Supplementary Note: Successive substitutions in a two-helix minibinder against a DUF2200 domain-containing protein

Target, a DUF2200 domain-containing protein from Rhodobacterales (possibly one domain of it): MAGTKSTRETFAKMSFAKVYPMYLQKVEKKGRTLDELHAVITWLTGYDDDQIQGLINEDATFETVFDHADLNPNASLITGVICGYRVEDIDDPLIQQVRYLDKLVDELAKGRAMGKILR
Starting design, a 65-residue minibinder: DEILDEILEMMYDYAQSLLNRIIKLDEELEKTKSPKERKRIEKMRESIFKEFEKTLDEYLARLKQ

Modelled complex:
């Protein structure tokens, strides 16, 4: 299961600054906006736009992003498959939190209404 | 343009598949007790992780063109 120590270390050390432009490209090619991407990140993590930019500027790891986040209490309502695993079944909290974000970005790219994305 | 978008989507999917292979190797490593077999799995994992990082860097490079 996606909860091993080695897998957690890999996810923990990934650069938010490297992944963020990939998220933005993915949603923008589907007609979504930077403001919508930030709304999703803010909903999940509690960070405002200045804080998101700060995390990018400092090349924060995903471990840092989620260690300092104010995780939305409704995050556990995010369910479904991402990369071959059901998000709700992921054992490691950090891996699960990263996959929550991946799932929300996927929902943006698929055209889901913001009112349904932000649970 | 449409061709670039398709290439980027394929690279994103490829990177995700490499990460998924890393997850499966880590699960196999948890079940493996032989030091020789553990070292073999770790070497394969390291190779796949390097390919994953290379794929991410190439993705970002293409975005900037």
């Amino acid at each position: 299961m996606a909860g091993t120590k080695s897998t957690r270390e890999t996810f923990a050390k990934m650069s938010f600054a490297k992944v963020y432009p990939m998220y933005l490209q993915k949603v923008e090619k589907k007609g979504r906006t930077l403001d919508e991407l930030h709304a999703v990140i803010t909903w999940l993590t509690g960070y405002d736009d200045d804080q998101i930019q700060g995390l990018i500027n400092e090349d924060a790891t995903f471990e840092t992003v989620f260690d300092h986040a104010d995780l939305n209490p409704n995050a556990s309502l995010i369910t479904g498959v991402i990369c071959g695993y059901r998000v709700e079944d992921i054992d490691d909290p950090l891996i699960q939190q990263v996959r929550y974000l991946d799932k929300l970005v996927d929902e943006l790219a698929k055209g889901r209404a913001m009112g349904k994305i932000l649970r | 343009d449409e061709i670039l978008d398709e290439i980027l989507e394929m690279m994103y999917d490829y990177a995700q598949s490499l990460l998924n292979r890393i997850i499966k190797l880590d699960e196999e490593l948890e079940k493996t007790k032989s030091p020789k077999e553990r070292k073999r799995i770790e070497k394969m994992r390291e190779s796949i992780f390097k390919e994953f990082e290379k794929t991410l860097d190439e993705y970002l490079a293409r975005l900037k063109q």

The structures and the outcomes described here were all computed; none was measured in a laboratory, and whether any of these designs truly binds is unknown.

The binder lay against the target with two helices. Its first helix ran past a basic stretch of target helix (K26, K29, K30), past the target's M22 and R99, and on to the loop around I82, C83, G84 and Y85 and to the segment near T4 and T7. Its second helix covered the target's T10, M14, K18, P21 and M22. The site therefore mixed lysine-rich edges with greasy patches and exposed loop backbone. Each candidate below was built on the incumbent, the best design at that point, and compared with it.

1. The first candidate combined D5->A and E42->K, and it was predicted to bind better than the starting design. In the first helix, D5 had hydrogen-bonded to the target's Q25 and packed against K29; A5 kept only the packing. Binder residue 42, in the second helix, had no steady target contact before or after. Elsewhere, binder E6 gained a salt bridge with K29, which may have offset the lost hydrogen bond, though the contacts do not settle which substitution helped. Both were carried forward.

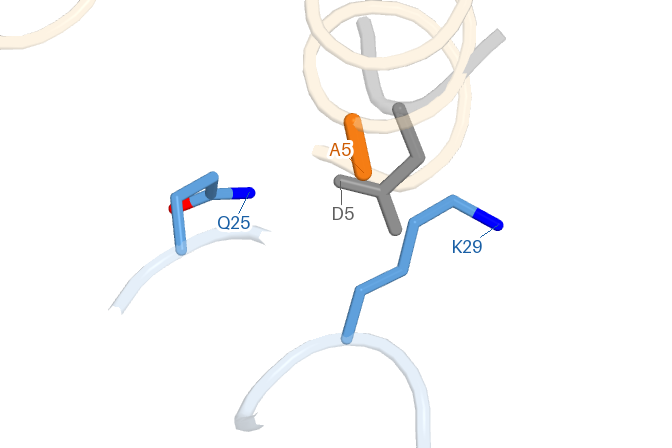
Binder D5->A beside target residues Q25 and K29, with the old side chain in gray, the new one in orange and the target's residues in blue. Here and below, any dashes link polar atoms that lie close in one sampled model; some don't hold up in repeat predictions, and the text doesn't count them.

2. A5->N and E30->Q came next, and this pair was predicted to bind far worse. N5 made a hydrogen bond to the target's Q25 but gave up the packing on K29. At the far end of the first helix, E30 had rested on T4, whereas Q30 only grazed M1 and T4. Binder L19 moved from the target's F11 to M14, while I22 gained packing on T10 and R45 on S6. With contacts both won and lost, the interface does not explain so large a drop. The incumbent kept A5 and E30.

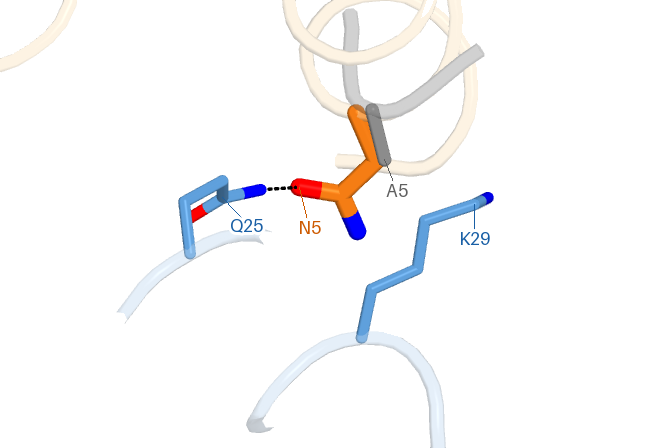
Binder A5->N beside target residues Q25 and K29.

3. In the third candidate, Y12->M was joined with D26->A. It was predicted to bind far worse, and the model found no placement on the target that could be trusted. In the incumbent, Y12 sat mid-helix against the target's M22 and K26, and D26 packed on T4 and S6 while hydrogen-bonding to T7, backbone included. Methionine lacks the aromatic ring, and alanine's side chain cannot hydrogen-bond, so either loss could have contributed. Neither substitution was kept.

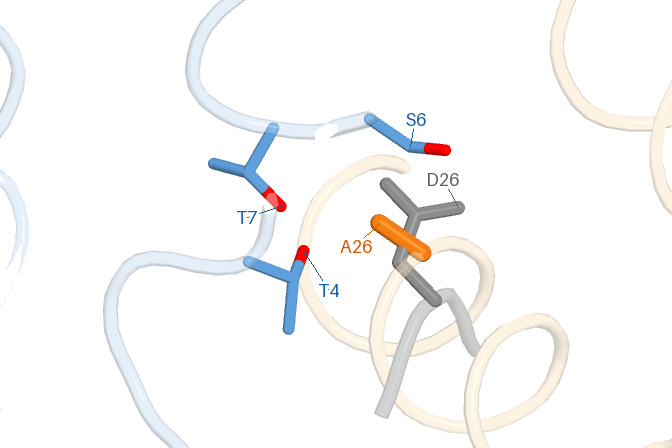
Binder D26->A beside target residues T4, S6 and T7.

4. E27->K plus Y59->F was predicted to bind far worse than the incumbent. E27, late in the first helix, had packed on the target's M1 and hydrogen-bonded to the backbone of A2; K27 packed on Y85 instead. In the second helix, Y59 had touched M22, and F59 reached P21 and Q25 as well. Binder L19 also gained M14, while D26 lost T4. F59 made more contacts than the tyrosine it replaced, so the contacts leave the size of the loss unexplained. The incumbent stood.

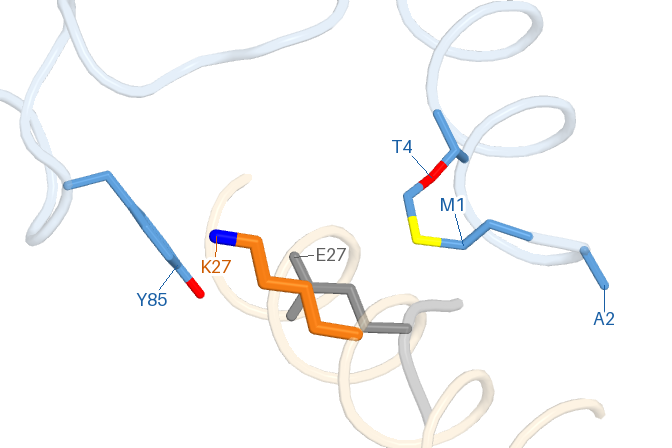
Binder E27->K beside target residues M1, A2, T4 and Y85.

5. For the pair E6->D and D26->N, predicted binding was about the same as the incumbent's. E6 had formed a salt bridge with the target's K29, and the shorter D6 made no steady contact. N26 still hydrogen-bonded to T7, added T10 and the backbone of S6, and packed on S6 and T7. Other binder contacts slipped: A5 left K29, and Q16 left C83 and R99. Asparagine remains polar, which probably let it serve at position 26. With no gain to show, the pair was not carried forward.

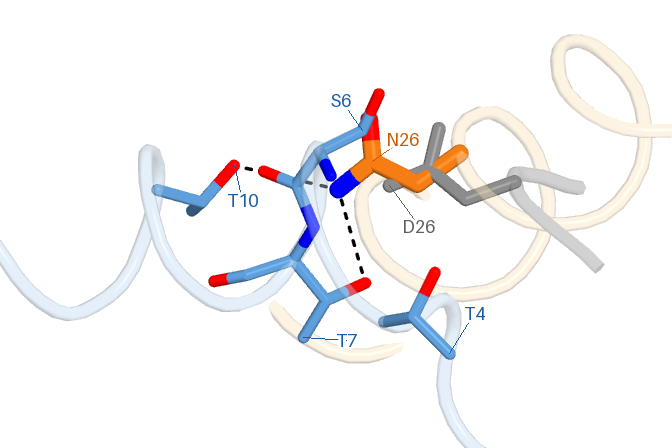
Binder D26->N beside target residues T4, S6, T7 and T10.

6. E9->W and E30->H were then tried together, and the candidate was predicted to bind far worse, without a credible pose. E9 had packed on the target's K29 and paired with it in a salt bridge; E30 had rested on T4. Tryptophan carries no charge to answer the lysine, a likely handicap at position 9, although the histidine at 30 could also have mattered. The incumbent retained both glutamates.

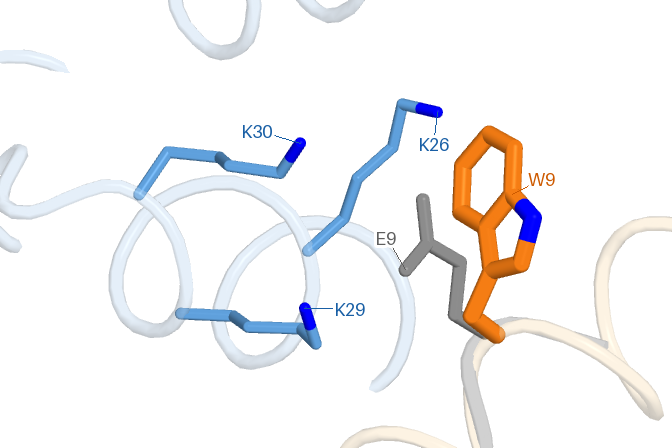
Binder E9->W, laid onto the earlier design's pose, beside target residues K26, K29 and K30.

7. N20->S and F52->Y made up the seventh candidate, which was predicted to bind far better and became the incumbent. In the first helix, N20 had hydrogen-bonded to the backbone of the target's C83. S20 bonded instead to the backbone of I82 and to R99, and packed on C83. In the second helix, residue 52 packed on M14 as either phenylalanine or tyrosine. Binder E9 added a salt bridge with K30, D13 one with K26, and Y12 packing on Y23, while Q16 lost C83 and D26 lost its contacts with S6 and the T7 backbone. A small polar side chain seems to suit this loop, but the two substitutions were not separated.

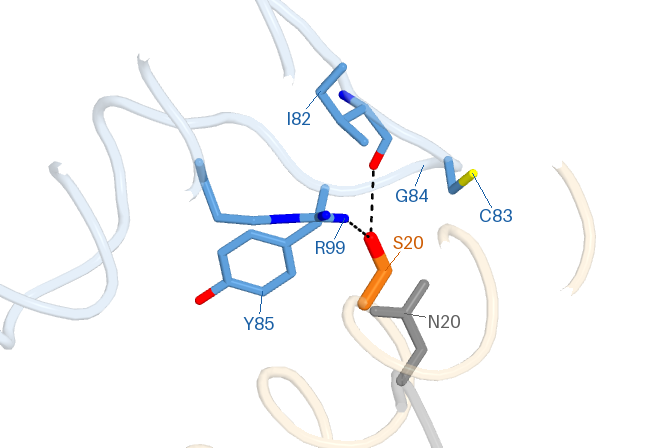
Binder N20->S beside target residues I82, C83, G84, Y85 and R99.

8. Three substitutions, Y12->R, E27->K and L60->F, were combined on the new incumbent. The result was predicted to bind far worse, and no reliable complex emerged. Y12 had packed on the target's M22, Y23 and K26; E27 had only brushed Y85; L60, in the second helix, had packed on K18. An arginine at position 12 would bring positive charge towards K26, a plausible source of repulsion, yet the other two changes cannot be excluded. None was retained.

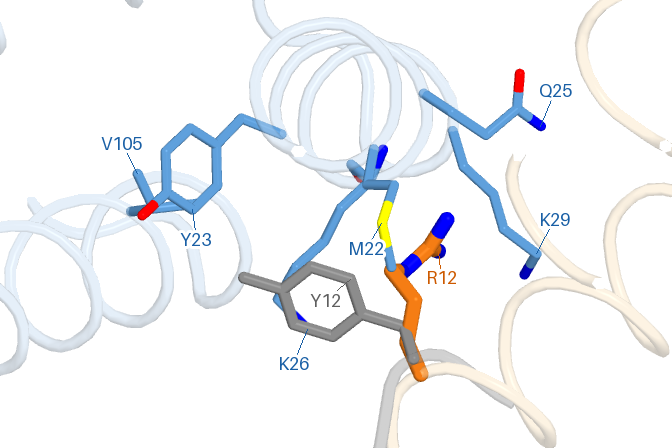
Binder Y12->R, laid onto the earlier design's pose, beside target residues M22, Y23, Q25, K26, K29 and V105.

9. With E9->K and S17->N, the candidate was predicted to bind far worse than the incumbent, again with no dependable pose. E9 had held salt bridges with the target's K29 and K30, and S17 had packed on C83. Lysine at position 9 would set like charges against one another, which probably hurt; what S17->N added is unknown. E9 and S17 stayed.

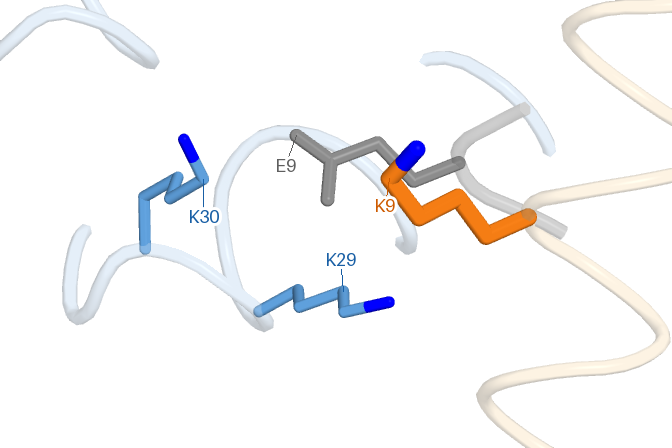
Binder E9->K beside target residues K29 and K30.

10. Q16->F together with D57->E was predicted to bind far worse. Q16 had hydrogen-bonded to the target's R99 through both its backbone and its side chain; F16 packed on C83 and D102 instead. On the second helix, D57 had paired with K18, but E57, though still acidic, made no steady contact. Salt bridges from binder E9 to K30 and from D13 to K26 also disappeared, as did the packing of S17 on C83, while L19 gained M14 and D26 regained S6 and the T7 backbone. Phenylalanine's side chain cannot replace glutamine's hydrogen bond, one probable cost among several. The incumbent was unchanged.

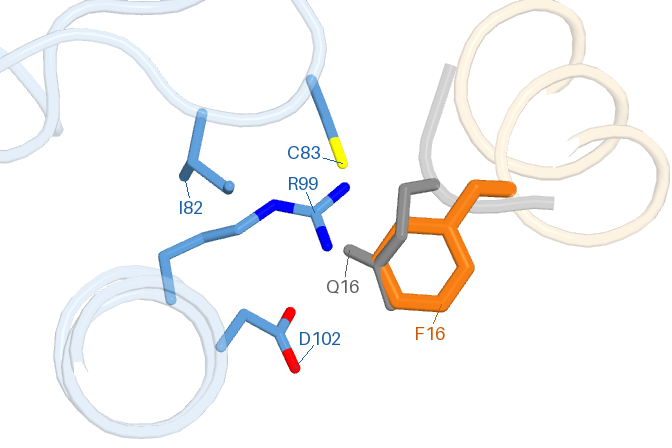
Binder Q16->F beside target residues I82, C83, R99 and D102.

11. The second helix alone was altered by D57->R, L60->F and L63->F, and this candidate was predicted to bind far worse, its position on the target unresolved. D57 had formed a salt bridge with the target's K18, L60 had packed on that same lysine, and L63 had packed on Q25. Arginine at position 57 would face K18 with like charge, a likely penalty, but the bulkier phenylalanines may have contributed too. All three original residues remained.

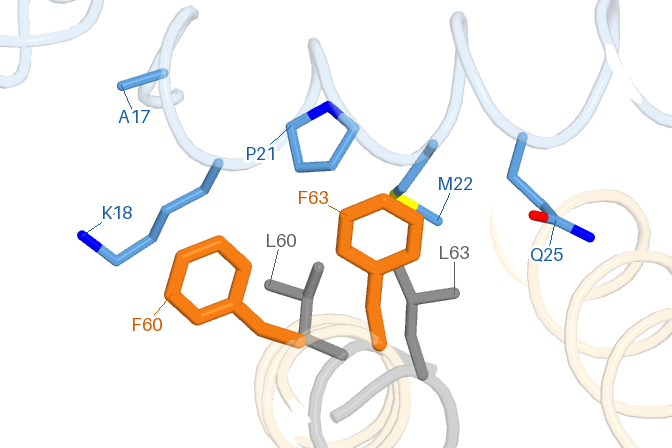
Binder L60->F and L63->F beside target residues A17, K18, P21, M22 and Q25.

12. E9->Y and S20->M formed the next pair, predicted to bind far worse and lacking a trustworthy pose. E9 had paired with the target's K29 and K30. S20 had hydrogen-bonded to R99 and to the backbone of I82 while packing on C83. Both replacements gave up something the site appeared to use: tyrosine lacks glutamate's negative charge, and methionine lacks serine's hydroxyl. Their separate effects are unknown, and neither was adopted.

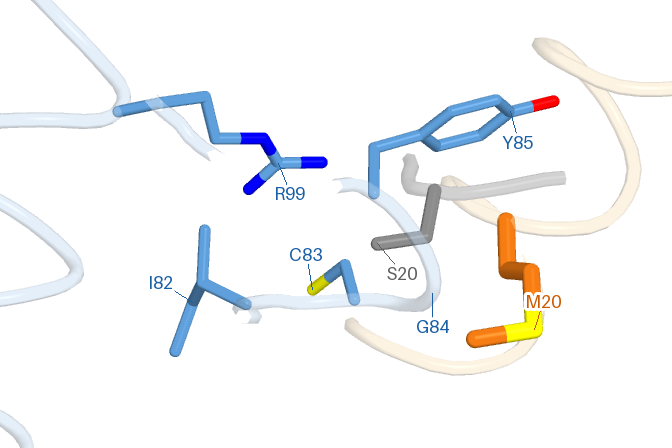
Binder S20->M beside target residues I82, C83, G84, Y85 and R99.

13. K24->R and L60->F were paired in the following candidate, which was predicted to bind far worse, with no firm placement. K24 had packed on the target's Y85 from the first helix, and L60 on K18 from the second. Arginine preserves the positive charge of lysine, so the change at 24 was mild in character; phenylalanine is larger and more rigid than leucine, and may have fitted poorly. That remains a guess, since the two were tested together. Neither entered the incumbent.

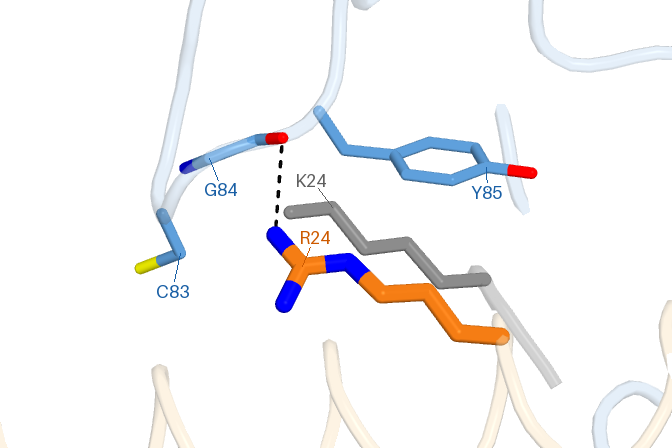
Binder K24->R beside target residues C83, G84 and Y85.

14. When S20->Y was joined with Y52->M, the candidate was predicted to bind far worse and gave no convincing complex. S20 had bonded to the target's R99 and the I82 backbone and packed on C83; Y52 had packed on M14. Tyrosine keeps a hydroxyl but is much larger than serine, so crowding at the loop is a reasonable suspicion. The loss of the aromatic ring at 52 may also have counted. The incumbent kept S20 and Y52.

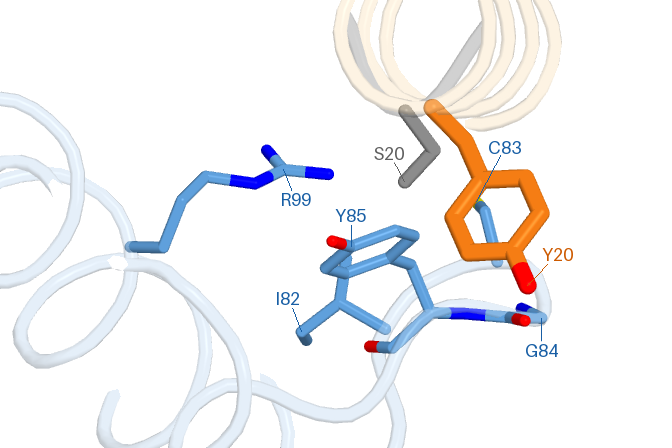
Binder S20->Y, laid onto the earlier design's pose, beside target residues I82, C83, G84, Y85 and R99.

15. E6->K and D26->K replaced two acids of the first helix with lysines, and the outcome was predicted to be far worse binding, without a settled pose. E6 had lightly touched the target's K29, while D26 had packed on T7 and hydrogen-bonded to it. Lysine at position 6 would add positive charge near K29, which probably did not help, though the contribution of D26->K cannot be told apart. Both acids were retained.

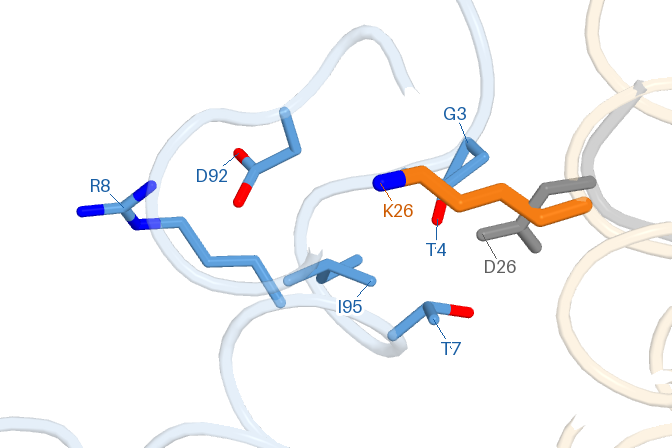
Binder D26->K, laid onto the earlier design's pose, beside target residues G3, T4, T7, R8, D92 and I95.

16. E9->D, K24->R and E27->K were introduced together, and the candidate was predicted to bind better, replacing the incumbent. E9 had bridged the target's K29 and K30; D9 bridged K26 instead and packed on K26 and K29. R24 kept the packing on Y85 and added a hydrogen bond to the backbone of G84. K27, where glutamate had only grazed Y85, formed a salt bridge with D91. Binder A5 lost its packing on K29. Opposite charges meeting at K27 and D91 may have helped, but credit cannot be divided among the three. All were carried forward.

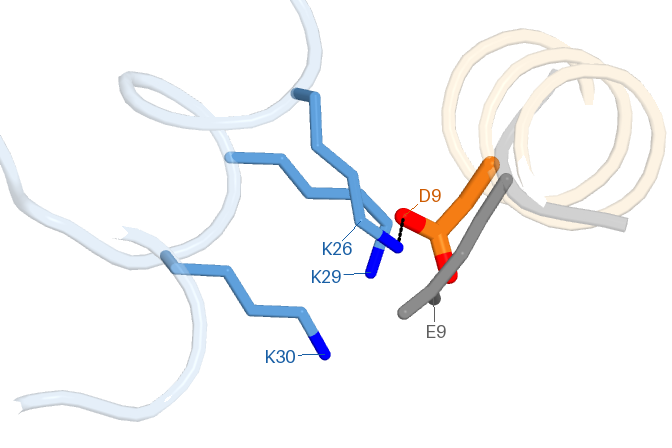
Binder E9->D beside target residues K26, K29 and K30.

The sixteenth candidate was the best overall, and was predicted to bind far better than the starting design. It carried D5->A, E9->D, N20->S, K24->R, E27->K, E42->K and F52->Y.

Best design: DEILAEILDMMYDYAQSLLSRIIRLDKELEKTKSPKERKRIKKMRESIFKEYEKTLDEYLARLKQ

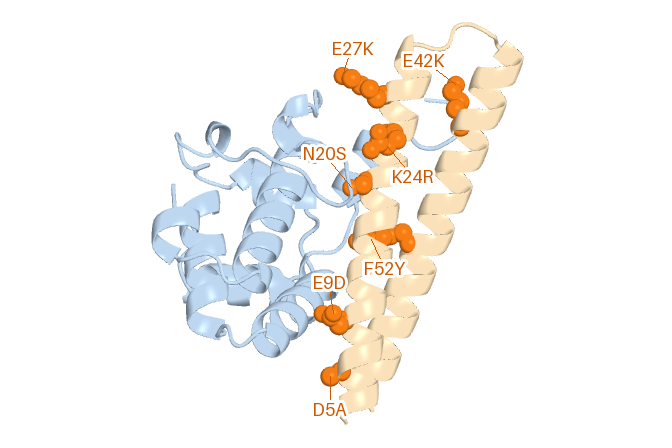
The whole complex, with the target in pale blue, the binder in pale orange and the side chains that differ from the starting design shown as orange spheres.

What this target wants from a binder

The predictions favored a first helix that met the target's lysines with acids. Position 9 served as glutamate or aspartate, while tryptophan, lysine and tyrosine there all appeared in much weaker candidates, each with a second change. E6 and D13 supported the same basic patch, though E6->D was tolerated alongside D26->N. Position 12 favored tyrosine against M22, Y23 and K26; methionine and arginine both fell short, again in company.

At the loop, position 20 favored a small polar residue: serine appeared in the better designs, and large methionine or tyrosine in poor ones. Q16 was best left to hydrogen-bond with R99. Position 26 favored a polar side chain able to bond with T7, since aspartate and asparagine held up where alanine and lysine did not. Positive residues at 24 and 27 suited Y85, G84 and D91 in the best design, yet each had also featured in failed combinations, so their value may depend on what surrounds them.

On the second helix, D57 paired with K18, and neither glutamate nor arginine proved a good substitute in the combinations tried. L60 was best kept, as phenylalanine there occurred in three much weaker candidates, though never alone. An aromatic residue at 52 suited M14. The main things to avoid were positive charge facing K18, K26, K29 or K30, and bulk beside C83. Because every candidate combined substitutions, these remain leanings of the predictions, to be tested one change at a time.